# Mutating a minibinder against a response regulator receiver domain

The target is a bacterial response regulator receiver domain-containing protein.

Target sequence: MPKILIVDDEVDICEMMSFTFDSHGFETFVAHDAAAAFELVKTEDPDLVVSDIRMPKGGGMKLLEDIKNHNADRPKVFLITGYSDNTREEAISAGAEDVLAKPIKLQELVERVTSAI

Starting binder sequence: MTEKEFEKKVFKIFDDPKDDEEIKKDLSELVDEYAKENGIKATSDIGLGVLVKNIQEKYMKEKGIESEEAYKFVGDFLGERFVISDPEENQ

Folding the sequences together gives this model.
Amino acid sequence: MPKILIVDDEVDICEMMSFTFDSHGFETFVAHDAAAAFELVKTEDPDLVVSDIRMPKGGGMKLLEDIKNHNADRPKVFLITGYSDNTREEAISAGAEDVLAKPIKLQELVERVTSAI
Amino acid sequence: MTEKEFEKKVFKIFDDPKDDEEIKKDLSELVDEYAKENGIKATSDIGLGVLVKNIQEKYMKEKGIESEEAYKFVGDFLGERFVISDPEENQ
């Protein structure tokens, strides 16, 4: 059963993503900030992280850096960006597996994650 | 309509013996009606999605229908209808 770590400071978004991935055969873990997310990366060993790029107390780019410094090969990292955000090239260069622009349908997100693992 | 009336109408849709696609269509139309009547500006509103999810889960629990197929139906409906979007509309 693939493990997905969902990282977003908005509780409702985490709840919707978690339910949708769970219903498609994923085991999900949730964090609301980068520090909590990185602790779960170390303890739960997820296959893929889906993180919003903007969060209080450090965003998804910081999380990506910490993950890659910890283990360059695992987990894979998807970042979700606002449509006015142009950080895709920087994120890919830093090792992100994919960068997804808002708005994104939950179905499309599940399909992209499923294809990556 | 009130949230309680909405819930009752969702339950009625699921009680009707129809195929999944007809149920999804009826549920989608009901969600649109609820959003419009309650001043919810976008059918993709994530809070509305949470409400719909919670009502569907409540129905499954009350009817004793907790199967992989039932959860997949709910997940497919939510995935087809709701989006992750920026909360800001000040563009």

All structures here are computed, so every effect on binding is a prediction rather than a measurement.

## Candidate 1

The starting binder, our first parent sequence, changes glutamate 57 to methionine, glycine 79 to tryptophan, phenylalanine 82 to asparagine and proline 87 to asparagine. Glu57 touches target Phe19, and Phe82 target Met16; Gly79 and Phe82 make backbone hydrogen bonds to target Gln107 and Leu106, respectively. Do these mutations make the association less stable?

Prediction: Yes, much less stable, with no reliable bound structure. Crowding at 79 or lost hydrophobic packing at 82 could be responsible.

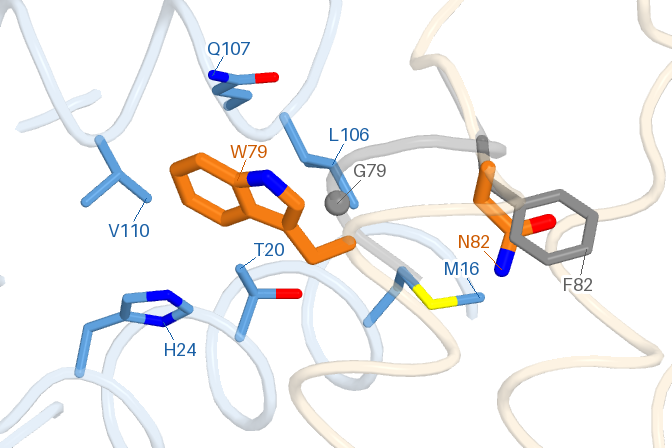
Glycine 79 to tryptophan and phenylalanine 82 to asparagine near target Met16, Leu106 and Gln107, with old side chains gray, new ones orange and target residues blue. Only one of the repeated predictions is pictured each time, with dashes for its possible hydrogen bonds; a bond that most other predictions lack is treated as absent in the text.

## Candidate 2

Binder Gly75 grazes target Phe19, Thr20, Ser23 and His24, while Asp86 forms a salt bridge with target Lys102. With glycine 75 to threonine and aspartate 86 to tyrosine, is binding tighter?

Prediction: No, computed binding is far weaker. Thr75 meets target Ser23 and Tyr86 reaches target Gly82 and Tyr83, but binder Asp76 loses target His24 and binder Phe82 loses target Met16. Threonine may wedge the helices apart.

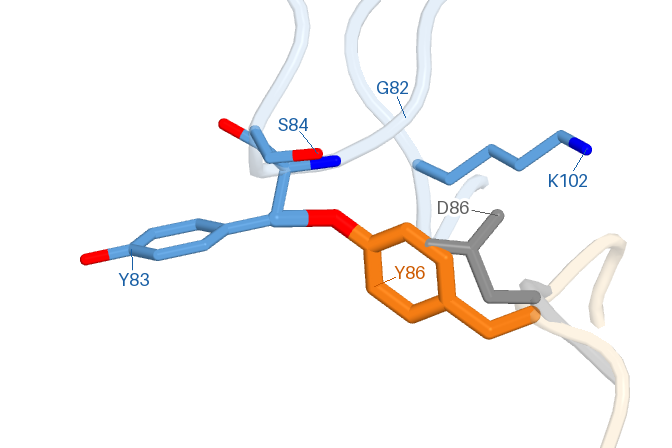
Aspartate 86 to tyrosine beside target Gly82, Tyr83 and Lys102.

## Candidate 3

Binder Lys53 pairs with target Glu15 and lies against target Phe19; binder Gln91 has no lasting contact. What happens to binding on changing lysine 53 to isoleucine and glutamine 91 to methionine?

Prediction: Modelled binding stays put, and the parent sequence is retained. Ile53 rests on target Met16 and Phe19, so hydrophobic contact may offset the lost salt bridge.

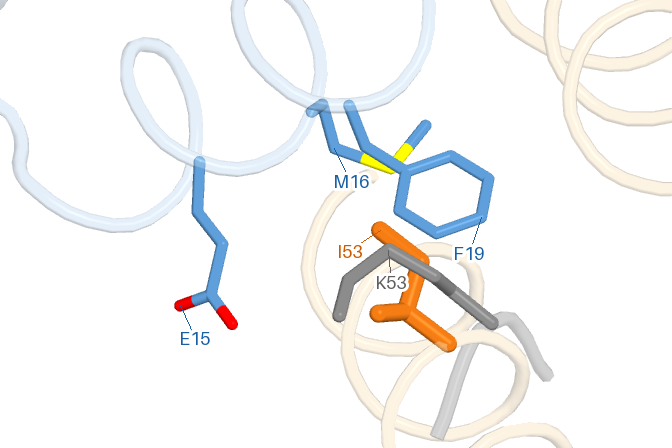
Lysine 53 to isoleucine beside target Glu15, Met16 and Phe19.

## Candidate 4

Binder Val50 touches target Asp12 and Met16, Glu57 and Tyr71 flank target Phe19, and Asp76 hydrogen-bonds to target His24. Should we expect improvement from valine 50 to alanine, glutamate 57 to aspartate, tyrosine 71 to threonine and aspartate 76 to leucine?

Prediction: No, expect a steep decline. No dependable complex emerges. Shortening three contacting side chains probably strips away packing, and leucine cannot supply the hydrogen bond.

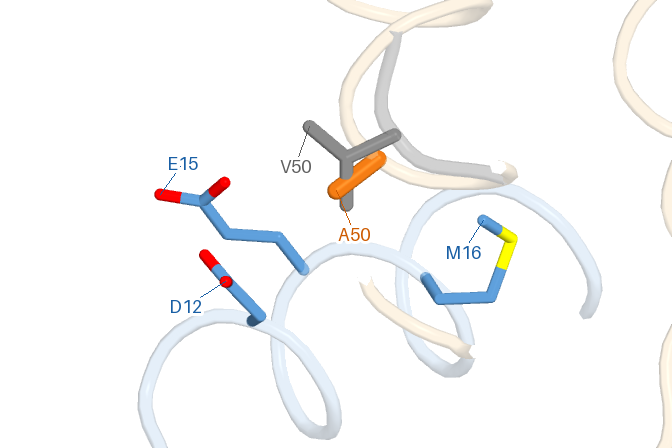
Valine 50 to alanine beside target Asp12, Glu15 and Met16.

## Candidate 5

This candidate changes glutamate 57 to lysine, glutamate 80 to aspartate, aspartate 86 to asparagine and glutamine 91 to serine. Glu57 touches target Phe19, Glu80 skims target Lys105 and Gln107, and Asp86 pairs with target Lys102. Is it a stronger binder?

Prediction: No, it is predicted to be much weaker. Lys57 keeps its contact, Asn86 meets target Lys102 without a salt bridge, and binder Ile84 loses target Ile13. These modest shifts do not clearly explain the drop.

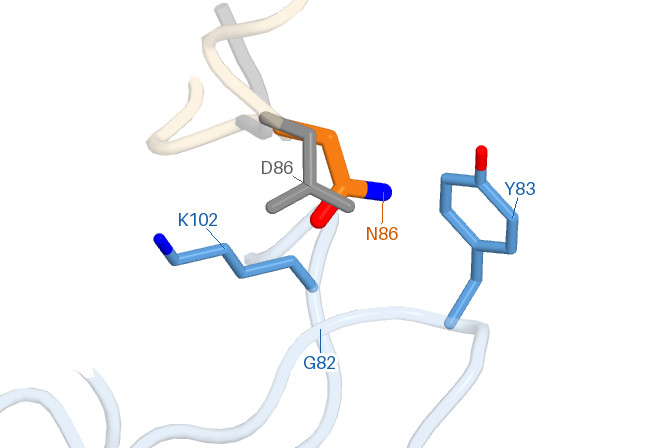
Aspartate 86 to asparagine beside target Gly82, Tyr83 and Lys102.

## Candidate 6

Binder Tyr71 leans on target Phe19. Does mutating tyrosine 71 to phenylalanine make the association less stable?

Prediction: Yes, the modelled association is less stable. Phe71 has no persistent target contact, suggesting that in this parent sequence the ring settles differently without its hydroxyl.

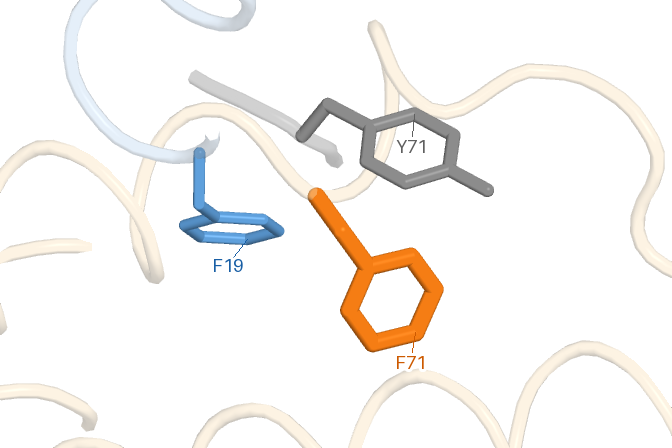
Tyrosine 71 to phenylalanine beside target Phe19.

## Candidate 7

Binder Val50 touches target Asp12 and, together with binder Phe82, target Met16. With valine 50 to isoleucine and phenylalanine 82 to leucine, does the candidate bind more tightly?

Prediction: No, predicted binding is weaker. Both positions keep their contacts and Ile50 adds target Glu15, but binder Glu57, Val83 and Ile84 lose target Phe19, Lys105 and Ile13, respectively. The altered shapes may unsettle neighboring packing.

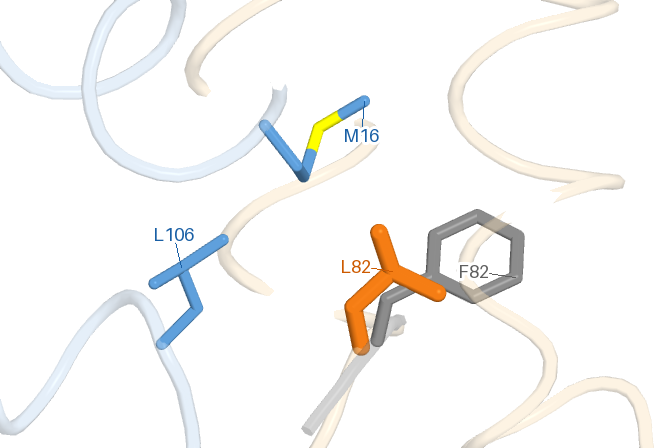
Phenylalanine 82 to leucine beside target Met16 and Leu106.

## Candidate 8

Binder Ile46 sits against target Asp12, Ile13 and Met16, and Asp76 hydrogen-bonds to target His24; binder Gln56 and Glu66 lack steady contacts. Should we expect improvement from isoleucine 46 to methionine, glutamine 56 to tyrosine, glutamate 66 to asparagine and aspartate 76 to threonine?

Prediction: Yes, improvement is expected, and all four mutations enter the parent sequence. Met46 keeps those partners, while Thr76 only brushes target His24 and Gln107. Binder Gly79 gains a backbone hydrogen bond to target Leu106, and binder Glu80 meets target Gln107. Closer seating there may help, though no single mutation can be credited.

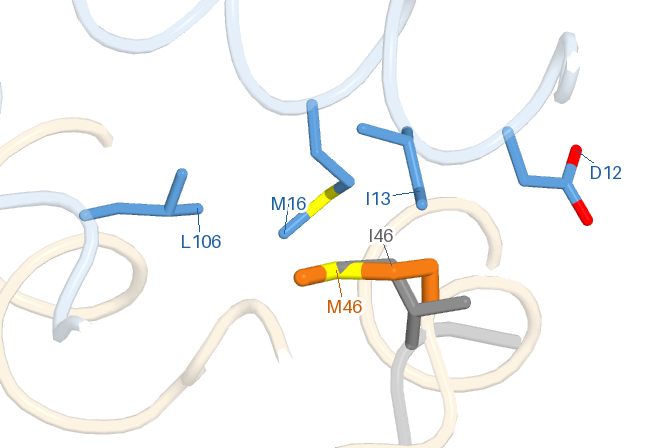
Isoleucine 46 to methionine beside target Asp12, Ile13, Met16 and Leu106.

## Candidate 9

Binder Gly49, within a helix, scarcely reaches target Met16. Is the glycine 49 to isoleucine candidate a stronger binder than the parent sequence?

Prediction: No, it is computed to be far weaker. Ile49 contacts target Met16, but binder Val50 loses target Asp12, Glu15 and Met16. The added bulk probably props its neighbor off the surface.

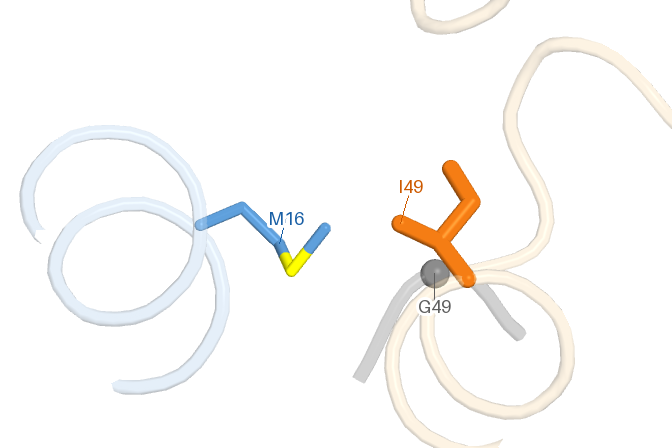
Glycine 49 to isoleucine beside target Met16.

## Candidate 10

The mutations are glycine 49 to leucine, threonine 76 to histidine, isoleucine 84 to tyrosine and aspartate 86 to tryptophan. Gly49 and Thr76 touch the target lightly, Ile84 nestles among target Met17, Lys102, Ile104 and Leu106, and Asp86 engages target Tyr83 and Lys102. What happens to binding?

Prediction: Expected binding decreases sharply, and the binder cannot be placed with confidence. Four larger side chains plausibly overfill the interface.

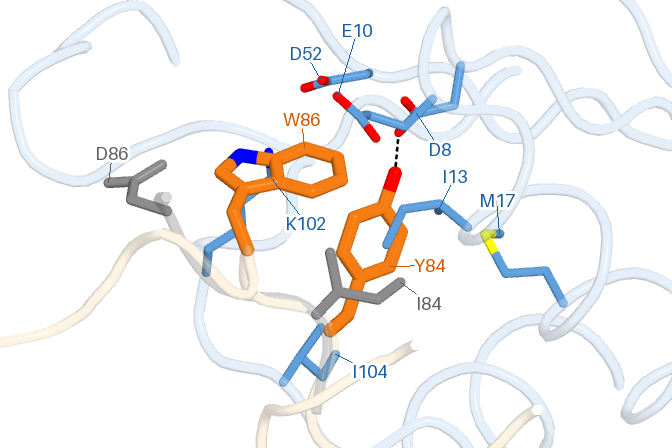
Isoleucine 84 to tyrosine and aspartate 86 to tryptophan near target Ile13, Met17, Lys102 and Ile104.

## Candidate 11

Binder Gly47 grazes target Asp12, and Ile84 occupies the patch around target Met17, Ile104 and Leu106. Do glycine 47 to tyrosine and isoleucine 84 to phenylalanine destabilize the association?

Prediction: Yes, the computed association is far less stable. Tyr47 remains peripheral. Phe84 gains target Ile13 and Ile80 but loses Leu106, and binder Val83 leaves target Lys105. The ring may displace the loop, although Tyr47 could also contribute.

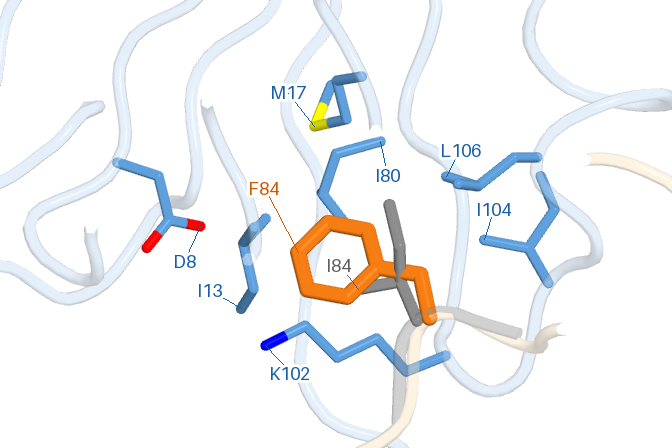
Isoleucine 84 to phenylalanine among target Ile13, Met17, Ile80, Ile104 and Leu106.

## Candidate 12

Binder Lys53 contacts target Glu15 and Phe19, and Gly75 lies close to the target helix bearing Ser23. With lysine 53 to phenylalanine and glycine 75 to serine, is binding tighter?

Prediction: No, modelled binding is much weaker. Phe53 keeps only target Phe19, and Ser75 hydrogen-bonds to target Ser23, but binder Tyr71, Val74 and Leu78 all lose target Phe19. Since candidate 3 tolerates losing the salt bridge, crowding at 75 seems the likelier cause.

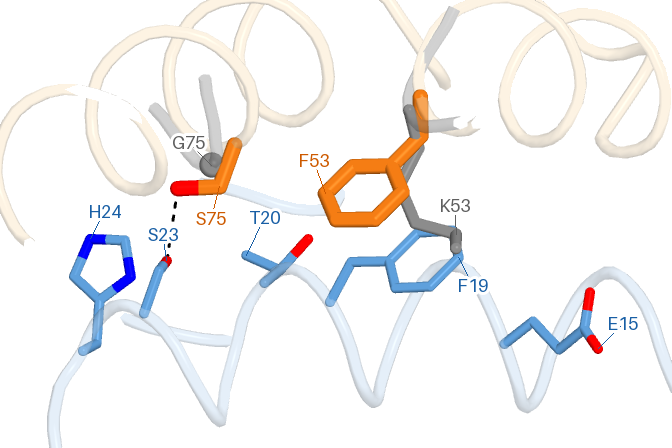
Glycine 75 to serine and lysine 53 to phenylalanine near target Glu15, Phe19 and Ser23.

## Candidate 13

Binder Val50 covers target Asp12, Glu15 and Met16, Asn54 skims target Glu15, and Lys72 and Gly75 skim target Ser23 and His24. What happens to binding with valine 50 to asparagine, asparagine 54 to histidine, lysine 72 to tyrosine and glycine 75 to phenylalanine?

Prediction: Computed binding falls greatly, leaving no trustworthy arrangement to inspect. The result fits a shortage of room at 75, though a polar residue at 50 could also hurt.

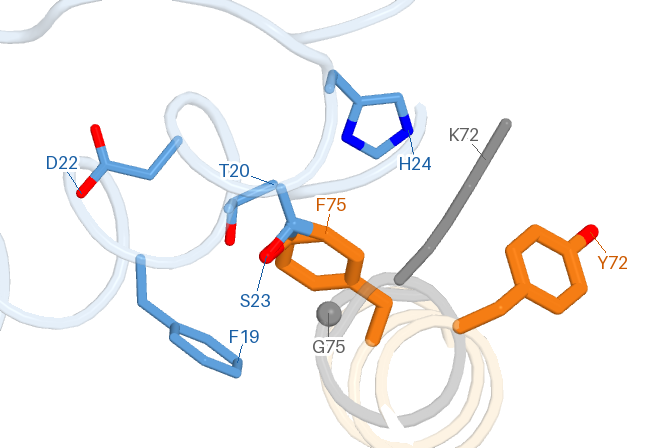
Glycine 75 to phenylalanine and lysine 72 to tyrosine near target Phe19, Ser23 and His24.

## Candidate 14

Binder Tyr71 still rests on target Phe19, in a parent sequence now carrying candidate 8's mutations. If we introduce tyrosine 71 to phenylalanine, should we expect improvement?

Prediction: Yes, improvement is expected, and Phe71 is carried forward. It contacts target Phe19, Asp22 and Ser23, while binder Tyr56 also reaches target Phe19. The same mutation is unfavorable in candidate 6, so context matters; perhaps Tyr56 helps form an aromatic cluster that suits the less polar ring.

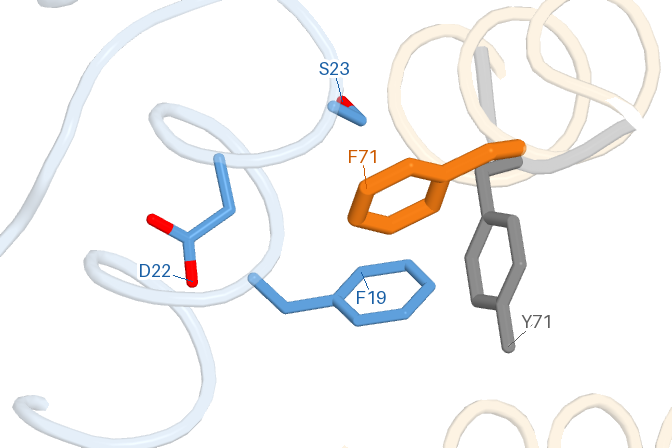
Tyrosine 71 to phenylalanine beside target Phe19, Asp22 and Ser23.

## Candidate 15

Binder Asp16 lies in a loop without lasting target contact. Is the aspartate 16 to glutamate candidate a stronger binder?

Prediction: No, it is predicted to be equivalent and is not kept. Glu16 preserves the charge and stays off the interface. A salt bridge between binder Asp86 and target Lys102 reappears without evident benefit.

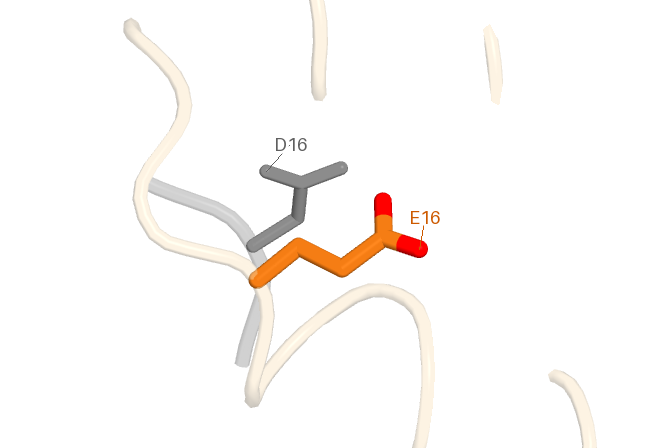
Aspartate 16 to glutamate, with no target residue near enough to draw.

## Candidate 16

In the current parent sequence, Asp86 only brushes target Gly82, Tyr83 and Lys102. Does aspartate 86 to proline make the association less stable?

Prediction: No, modelled stability is about the same, and Asp86 stays. Pro86 lies against target Tyr83 and Lys102, suggesting that a negative charge is dispensable here.

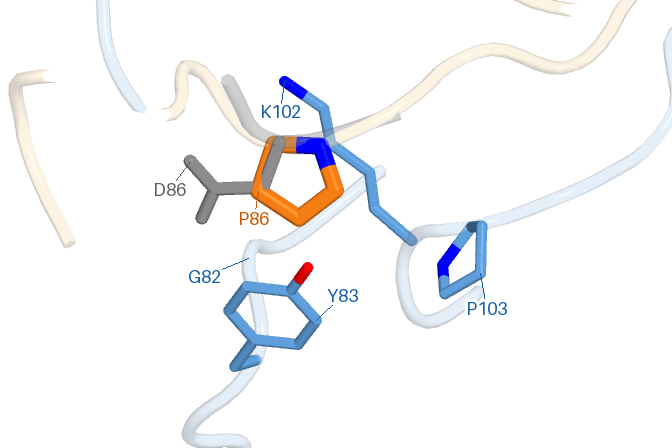
Aspartate 86 to proline beside target Gly82, Tyr83, Lys102 and Pro103.

## Candidate 17

Binder Met46 touches target Asp12, Ile13, Met16 and Leu106, Val74 touches target Phe19, and Thr76 now hydrogen-bonds to target His24; binder Pro17 has no regular partner. With proline 17 to alanine, methionine 46 to isoleucine, valine 74 to methionine and threonine 76 to serine, is binding tighter?

Prediction: No, expected binding is far weaker. Met74 keeps target Phe19, but Ile46 misses target Leu106 and Ser76 loses its hydrogen bond. Both losses may matter, though neither is tested alone.

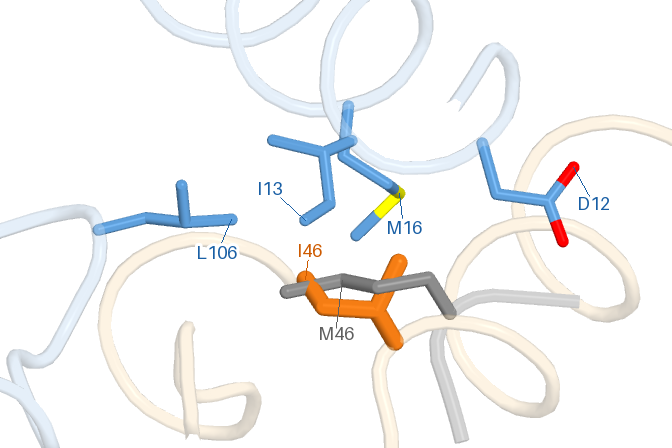
Methionine 46 to isoleucine beside target Asp12, Ile13, Met16 and Leu106.

## Candidate 18

Binder Asn90, in the tail, makes no sustained target contact. What happens to binding on changing asparagine 90 to glutamine?

Prediction: Computed binding stays put, and the mutation is dropped. Gln90 is equally unengaged, so the longer amide probably has nothing to act on.

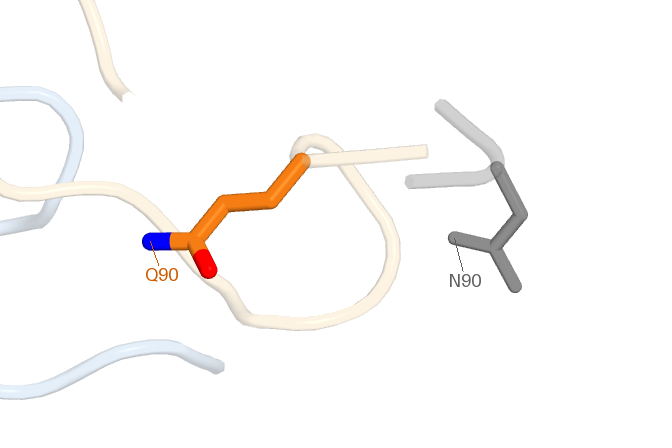
Asparagine 90 to glutamine, with the old binder overlaid on the new pose and no target residue near enough to draw.

## Candidate 19

Binder Lys72 grazes target Ser23 and His24, and binder Ser85 grazes target Lys102 and Pro103. Should we expect improvement from lysine 72 to histidine and serine 85 to valine?

Prediction: Yes, improvement is expected, and both mutations are kept. His72 settles against target His24, while Val85 still touches only lightly. Ring packing may help, or valine may favor an extended loop; the contributions cannot be separated.

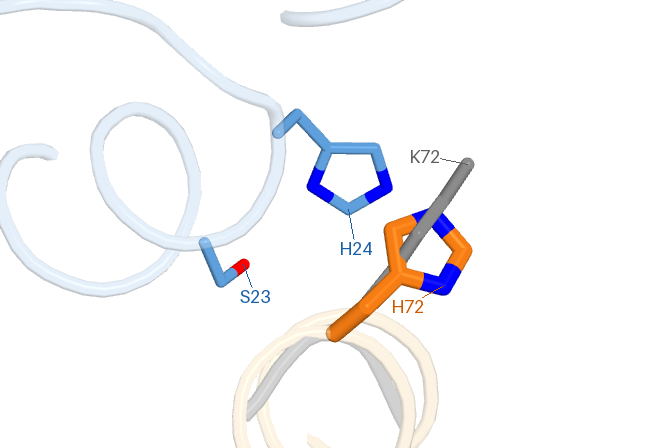
Lysine 72 to histidine beside target Ser23 and His24.

## What the target wants from a binder

Candidate 19 is the best design overall, with a confidently modelled interface and far better predicted binding than the start. It carries Met46, Tyr56, Asn66, Phe71, His72, Thr76 and Val85.

Final binder sequence: MTEKEFEKKVFKIFDDPKDDEEIKKDLSELVDEYAKENGIKATSDMGLGVLVKNIYEKYMKEKGINSEEAFHFVGTFLGERFVIVDPEENQ

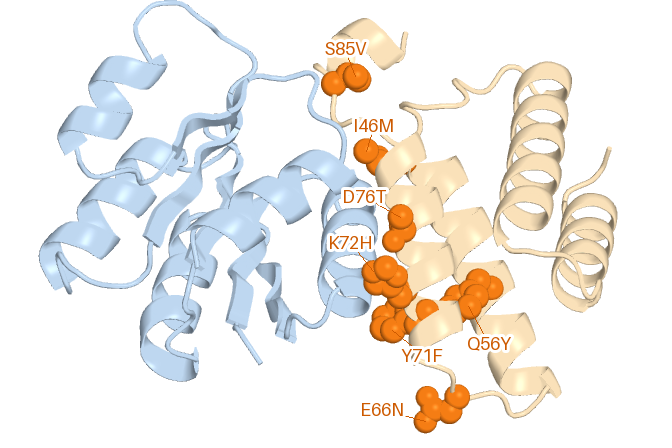
The final complex, with the target pale blue, the binder pale orange and side chains that differ from the start as orange spheres.

The predictions favor two binder helices enclosing target Met16 and Phe19 with largely hydrophobic contacts. A flexible Met46, a compact Val50 and Leu78 cover target Met16, helped by binder Phe82. Binder Lys53, Tyr56, Glu57, Phe71, Val74 and Leu78 surround target Phe19, with phenylalanine at 71 favored only after candidate 8's mutations. Target His24 is met by a ring at binder position 72 and a hydrogen-bonding side chain at 76.

The favored designs also keep backbone hydrogen bonds from binder Gly79, Phe82 and Ile84 to the target stretch containing Ile104, Leu106 and Gln107, with branched aliphatic side chains at binder positions 83 and 84.

The predictions argue against bulk at binder Gly49. On the less certain evidence of combined mutations, they also disfavor replacing Gly75 or Gly79, placing aromatic rings at 84 and shrinking several packing residues together. Conservative changes away from the interface offer little, and a new contact is a poor trade when it dislodges the packing around target Met16 or Phe19.